Fitting a minibinder to 7,8-dihydroneopterin aldolase

How does a small helical protein grip a surface made largely of loops? This site on bacterial 7,8-dihydroneopterin aldolase mixes greasy and aromatic side chains with charged ones and stretches of accessible backbone. A binder has to cover the nonpolar parts without burying polar groups that are left with no partner.

Target sequence: MDKVFIRGLEVLTTIGVYEWEKGIRQKLCFDLEMGFDNRPAAATDDINLALDYATLSRKICDHASSKVVELVETMAEQVAMLILADERVQWVKVTLTKPGAVPNAAGVGVEILRHRTPAASAC

Starting binder, 65 residues: GVSLKEVEQLVREVLREFGIYSSEDEVAKLVYFHARNTHENLVIQGFTKEKMKEVYRKMVREALQ

Folding the sequences together gives this model.
């Protein structure tokens, strides 16, 4: 399956378990891959048949900047579910990095993979 | 806004409040690291020097636990 990607999407938000983190905003970096069949849009050059990564990026940034969670795991799950709300997305890989959170590491974070539950199986 | 050099001075002042004078102290190294890493974010958020110092005091207290 083809994929659409967004790499290096940065957002400022409150995240972390330490008290000093709760009063500030910190940078999170998202790298996203989404299973999406690009052929219909390519066949007609029709933007309405493409995955609108610009609107999706804005929705992700709005969500991440409006929520206060302690764990990167929680934020990554919420973003995955937000992306899968578009029924045309068959799977999403969310890589969420907290840059500079640990000395001697460029970043720490999580990478999750979520698949759409087939609608025929939902009965 | 507040420069990175000024951040390091603020951290030094806070560390002295806790009786920490050496930059090689493990608490000092950790607090300098977090202060440098958060510097631009705090400037963008409009933090004053005094608000930054309160954040750094919390960092020291957490590191001493």
């Amino acid at each position: 399956m083809d994929k659409v990607f967004i790499r290096g999407l940065e957002v400022l938000t409150t995240i972390g378990v330490y008290e000093w983190e709760k009063g500030i905003r910190q940078k999170l970096c998202f790298d996203l891959e989404m299973g999406f069949d690009n052929r219909p849009a390519a066949a007609t050059d029709d933007i309405n048949l493409a995955l609108d990564y610009a609107t999706l990026s804005r929705k992700i940034c709005d969500h991440a900047s409006s929520k206060v969670v302690e764990l990167v795991e929680t934020m990554a799950e919420q973003v995955a579910m937000l992306i899968l709300a578009d029924e045309r997305v068959q799977w999403v890989k969310v890589t969420l990095t907290k840059p500079g959170a640990v000395p001697n590491a460029a970043g720490v974070g999580v990478e999750i993979l979520r698949h759409r539950t087939p609608a025929a199986s939902a009965c | 806004g507040v420069s990175l050099k000024e951040v390091e001075q603020l951290v030094r002042e806070v560390l002295r409040e806790f009786g920490i004078y050496s930059s090689e102290d493990e608490v000092a190294k950790l607090v300098y690291f977090h202060a440098r890493n958060t510097h631009e974010n705090l400037v963008i958020q409009g933090f004053t020097k005094e608000k930054m110092k309160e954040v750094y005091r919390k960092m020291v207290r957490e590191a001493l636990q």

The structures and binding effects described here are plausible computed estimates, and none is a measurement. In each round, swaps are made in the binder and compared with the parent, the best design so far.

1. Binder L42, on helix 2, rests against target I24, while Q45 lies along target R25 and hydrogen bonds to its backbone. What happens with L42T and Q45Y together? Computed binding goes down, and the variant cannot be placed reliably on the target. Threonine offers less nonpolar surface, and tyrosine lacks glutamine's amide, so either swap could be responsible. The parent stays.

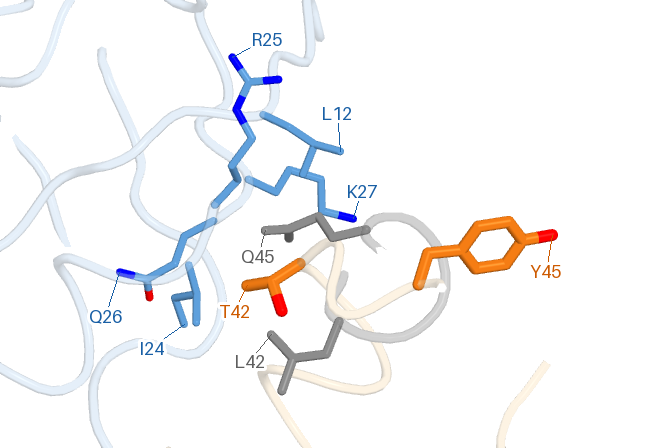
L42T and Q45Y near target I24 and R25, with the variant laid onto the parent's pose, old side chains in gray, new ones in orange and target residues in blue. Each close-up shows one of several predicted models, with close polar atoms joined by dashes; the text goes by what most predictions agree on, which may be fewer bonds.

2. N37, on binder helix 2, touches target G100 and hydrogen bonds to its backbone. How does N37D, similar in shape but charged, compare? Predicted binding is essentially unchanged. The aspartate bonds to the backbone of target A101 instead, while binder L30, F33 and N41 lose their contacts with target P103, G100 and L12, respectively. The new arrangement seems an even trade, and N37 is retained.

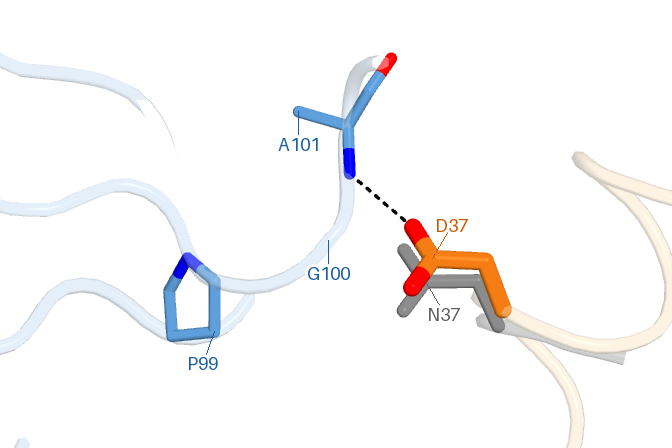
N37D beside target P99, G100 and A101.

3. F47 sits in the binder loop after helix 2, against target I24. What does adding a hydroxyl through F47Y do? Predicted affinity is lower, with no dependable model of the complex. The hydroxyl may be awkward to accommodate in a nonpolar contact, and the swap is dropped.

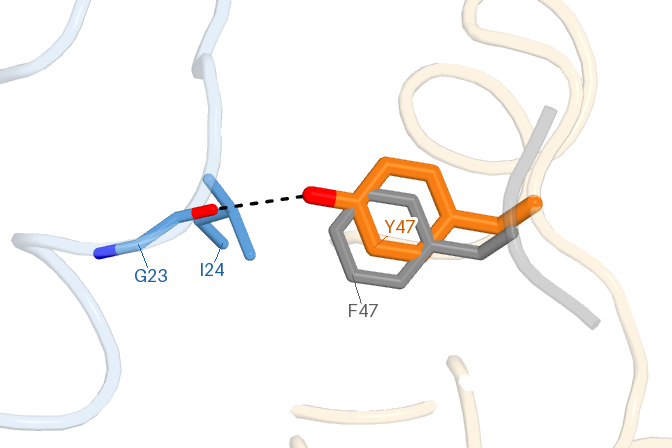
F47Y with target G23 and I24.

4. Binder S23 lies in a loop and has no consistent contact with the target. Does S23E make a difference? Computed binding stays about level. The glutamate finds no lasting partner either, so its charge probably just faces water. The parent keeps serine.

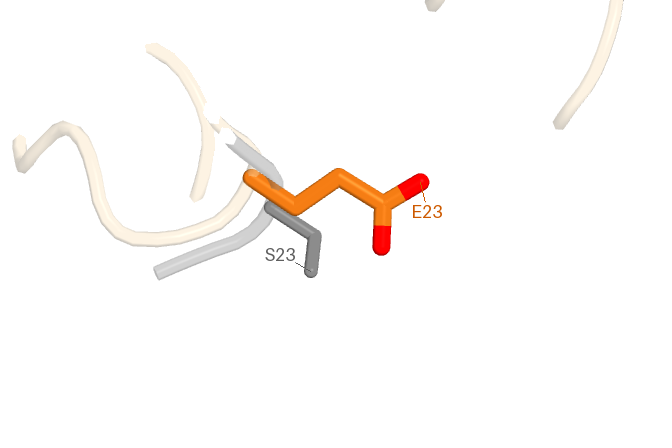
S23E, with no target residue close enough to be drawn.

5. Binder Q45 lies against the positively charged target R25 and bonds to its backbone. What follows from the negative charge of Q45E? Predicted binding is weaker, and the binder's position becomes uncertain. Glutamine's amide can donate a hydrogen bond and a carboxylate cannot, which may matter more than attraction to the arginine. Q45 stays.

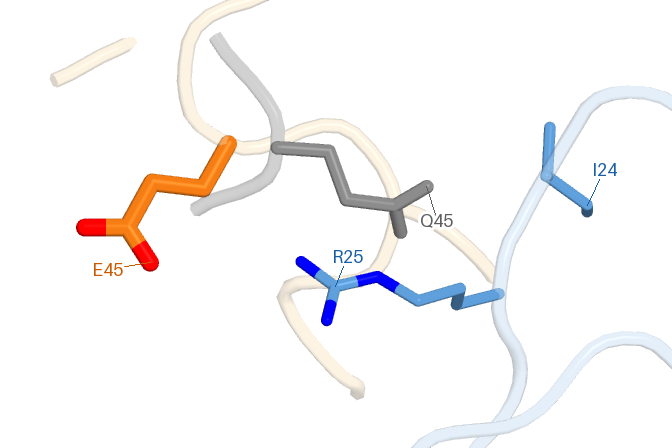
Q45E next to target I24 and R25.

6. The ring of F33, on binder helix 2, covers the target loop G100, A101, V102 and P103. How does F33L, still hydrophobic but no longer aromatic, fare? Computed binding goes down sharply, and no trustworthy pose emerges. A flat ring can lie across backbone and proline in a way that branched leucine probably cannot. The swap is discarded.

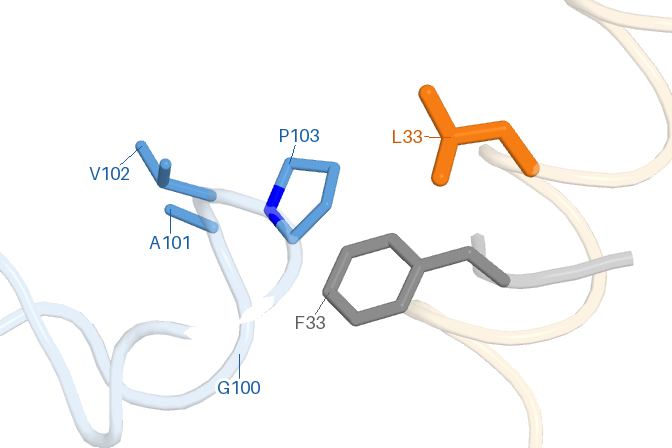
F33L at the target loop from G100 to P103.

7. N41, on binder helix 2, touches target L12 on a strand. What is the effect of N41K? Predicted binding is reduced, and the complex is too uncertain to read contacts from. Target R25 and K27 are nearby, so a plausible cause is a positive charge placed among like charges and beside a greasy leucine. The parent is kept.

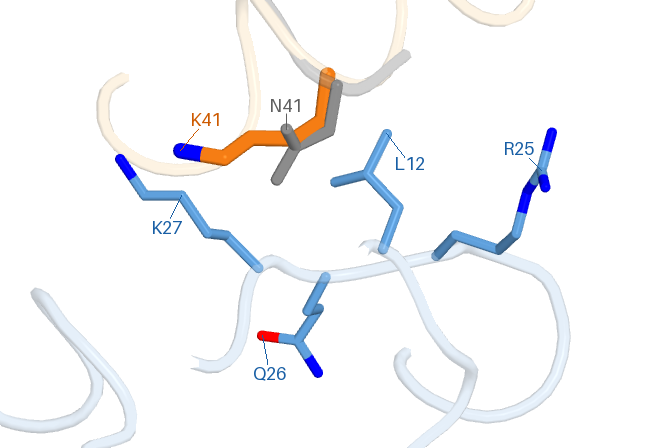
N41K near target L12, R25, Q26 and K27.

8. Binder L30, on helix 2, leans on target P103, and N41 meets target L12. What about L30I combined with N41R? Predicted affinity is much lower, again without a reliable pose. Arginine may suffer the same repulsion proposed for lysine, but isoleucine also changes the shape offered to the proline and suits a helix less well. Their shares cannot be separated, and neither is kept.

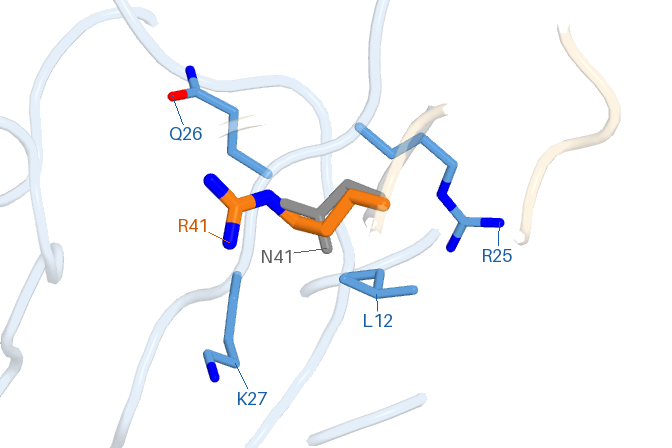
N41R near target L12, R25, Q26 and K27.

9. Binder L42 contacts target I24, and M59, on helix 3, lies against the indole of target W20. How does the pair L42I and M59R perform? Computed binding falls steeply, leaving no credible placement. Arginine brings charge into a nonpolar contact, while isoleucine moves a branch close to the helix backbone. Either could do harm, and both are dropped.

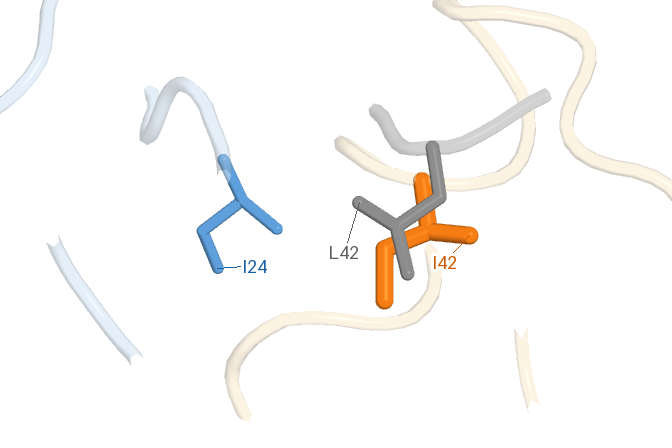
L42I beside target I24.

10. Binder F47 shields part of target I24. What happens when F47D puts a small acid there? Predicted binding is weaker, and the docking is uncertain. With tyrosine also losing ground, the simplest inference is that this position prefers an entirely nonpolar side chain. F47 remains.

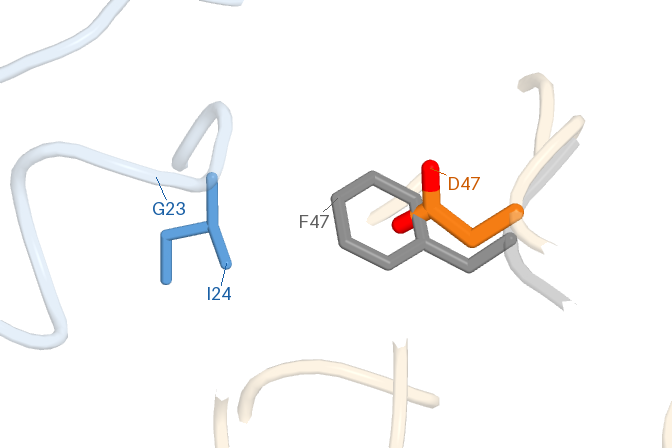
F47D with target G23 and I24.

11. Binder F33 spans target G100 to P103, and Q45 bonds to the backbone of target R25. What results from F33L together with Q45M? Computed binding goes down, with no convincing pose. The ring and the amide are both gone. The loss is smaller than with F33L alone, but two poorly defined complexes are thin evidence that methionine helps. The parent stands.

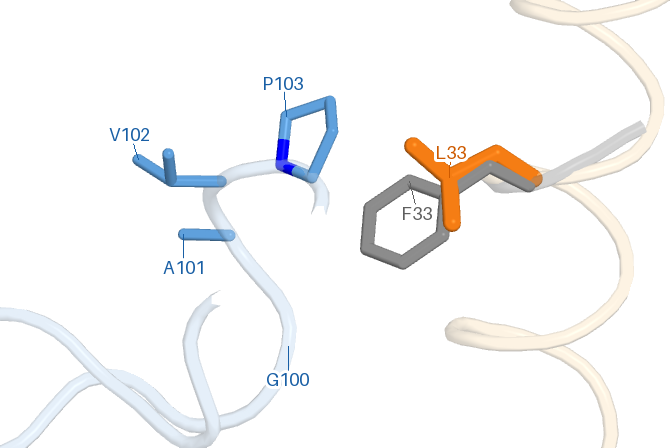
F33L at target G100, A101, V102 and P103.

12. E62, on binder helix 3, touches target Y18 and W20. What comes of shortening it by one carbon with E62D? Predicted binding is improved. The aspartate contacts target Y18, E19 and W20 and hydrogen bonds to the backbone of E19 and W20. The shorter chain probably holds its carboxylate where the backbone NH groups at the start of this target helix can reach it. Elsewhere, binder T38 shifts from target I24 to W20, and N41 loses its steady contact with target L12. This variant becomes the parent.

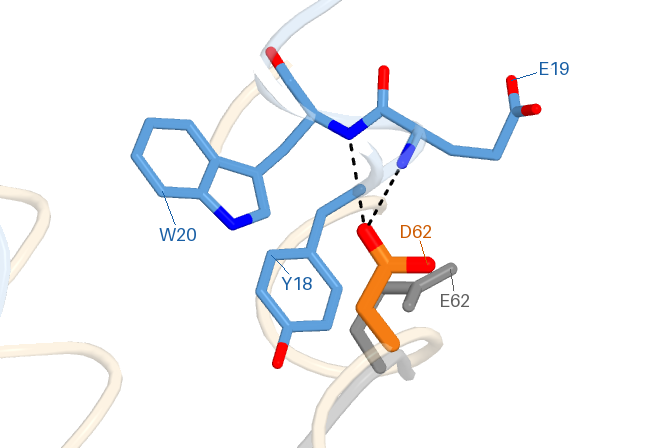
E62D alongside target Y18, E19 and W20.

13. In the new parent, binder N37 still touches target G100 and bonds to its backbone. How does N37K compare? Predicted affinity is lower. Lysine reaches G100 but makes no hydrogen bond there. Since aspartate found another backbone partner and held level, a short side chain able to bond to this loop seems to be what counts. N37 stays.

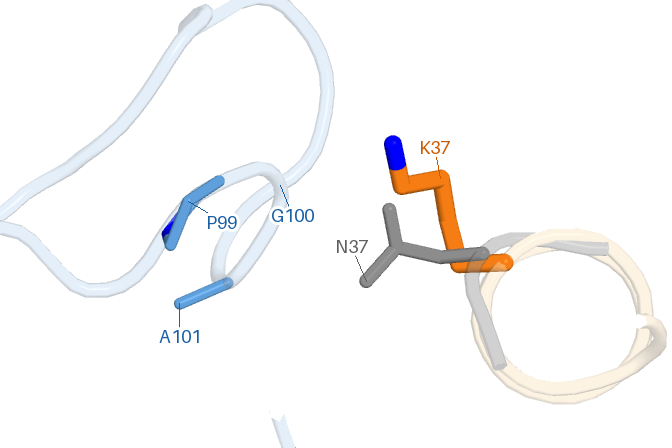
N37K beside target P99, G100 and A101.

14. Binder F33 now rests on target G100, V102 and P103. What does the extra hydroxyl of F33Y do here? Computed binding goes up. Tyrosine keeps those contacts and adds hydrogen bonds to the backbone of G100 and V102. The same chemical change was unhelpful at binder position 47, and the likely difference is that here the hydroxyl has polar partners within reach. Y33 joins D62 in the parent.

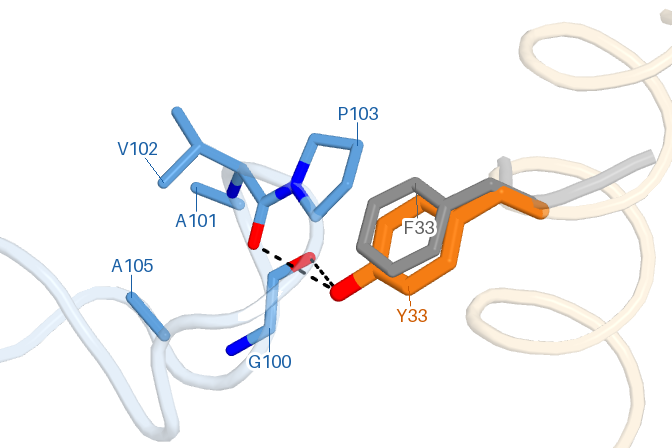
F33Y at target G100, A101, V102, P103 and A105.

15. T38, on binder helix 2, touches target W20. What happens with the much larger side chain of T38Y? Predicted binding is reduced. Yet the tyrosine contacts target W20, I24 and Q26 and hydrogen bonds to Q26, and binder N41 gains a bond to the backbone of target R25. These contacts do not explain the loss, though fitting in a rigid ring may cause strain. The swap is left behind.

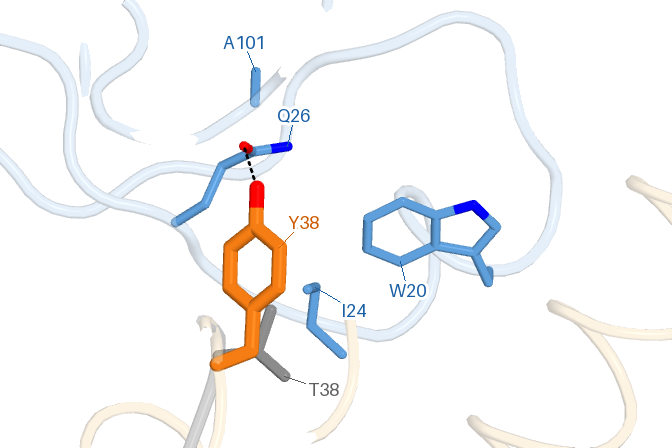
T38Y among target W20, I24, Q26 and A101.

16. Binder M59 lies against target W20. How does M59W, which offers one indole to another, turn out? Predicted binding is far weaker, and the binder has no well-defined pose. The space probably suits a slim, flexible, uncharged chain, a reading that also fits the loss when arginine was tried here alongside L42I. Methionine is retained.

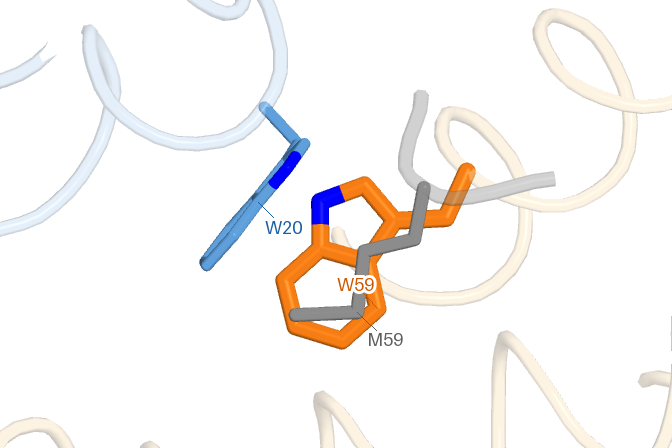
M59W next to target W20.

17. Binder Y33 covers target G100, V102 and P103 and bonds to that loop's backbone, while H34, next along helix 2, touches target W20. What is the result of Y33A with H34Q? Computed binding goes down a long way. Alanine reaches only P103 and makes no hydrogen bonds, whereas glutamine still touches W20. Given F33L, losing the ring is the likelier cause, although H34Q is never tested alone. Both swaps are dropped.

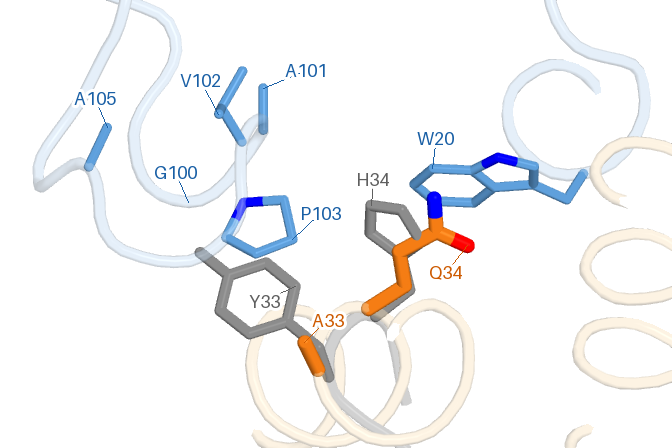
Y33A and H34Q with target W20 and the loop from G100 to P103.

18. Binder L42 sits against target I24. What does a bigger hydrophobe, L42W, bring? Predicted affinity is much lower. Tryptophan still touches I24, binder N41 gains a bond to the backbone of target R25, and binder I44 meets target L12. The contacts alone do not account for the drop, but the bulky ring may disturb the fit around I24. L42 stays.

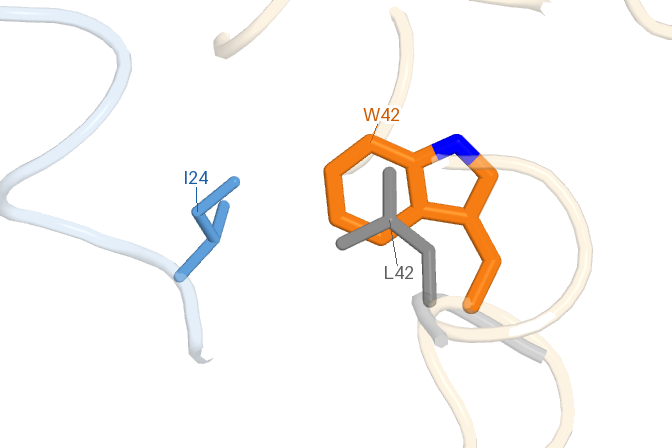
L42W beside target I24.

19. Binder T38 touches target W20, while N41 only grazes target L12, R25, Q26 and K27. What do T38Q and N41L do together? Predicted binding is stronger. Glutamine contacts target W20 and I24 and hydrogen bonds to Q26, and leucine settles against target L12, Q26 and K27. Glutamine may reach Q26 without tyrosine's bulk, while leucine may cover L12 without the charge of lysine or arginine. Neither swap is tested alone, so the credit belongs to the pair, and both are kept.

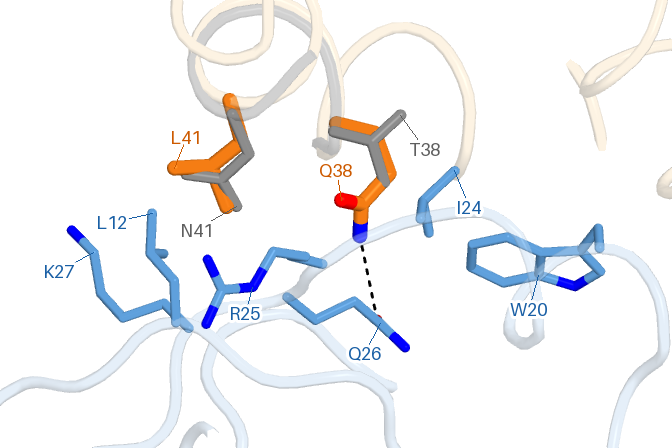
T38Q and N41L among target L12, W20, I24, R25, Q26 and K27.

The best design overall carries F33Y, T38Q, N41L and E62D. Its predicted binding is far stronger than that of the starting binder, and its interface is modelled with confidence.

Final sequence: GVSLKEVEQLVREVLREFGIYSSEDEVAKLVYYHARNQHELLVIQGFTKEKMKEVYRKMVRDALQ

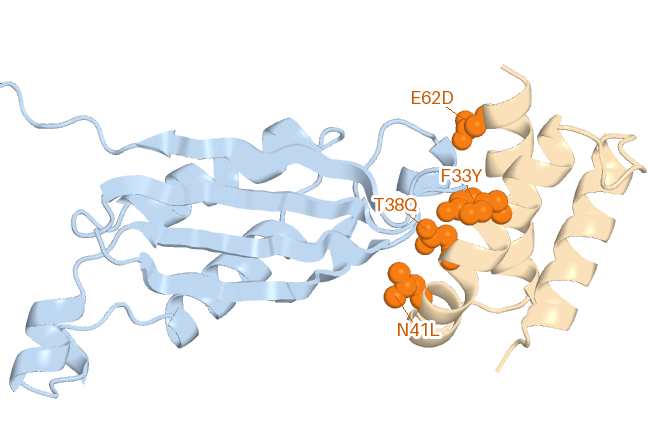
The whole final complex, with the target in pale blue, the binder in pale orange and the side chains that differ from the start as orange spheres.

What, then, does this target want? The predictions favor close nonpolar cover for target I24 and W20. Binder L42, F47 and V55 meet I24, while H34, K58 and M59 meet W20, and Q38 bridges the two. Leucine at 42, phenylalanine at 47 and methionine at 59 fare better than the alternatives tried, while V55 and K58 are untested.

Around that center, the predictions favor polar groups that reach the target's backbone. These are a tyrosine at binder position 33 and a short asparagine at 37 for the G100 loop, glutamine at 45 for target R25, and aspartate at 62 for target E19 and W20. Binder L30 adds cover for target P103, and the pair Q38 and L41 extends the interface over target Q26, L12 and K27.

The predictions argue against losing the ring at binder position 33, placing bulky aromatics at 38, 42 or 59, adding positive charge at 37 or 41, making 45 acidic, or making 47 more polar. Extra contacts alone do not ensure better computed binding, which appears to depend on each side chain having the right length and shape for its partner.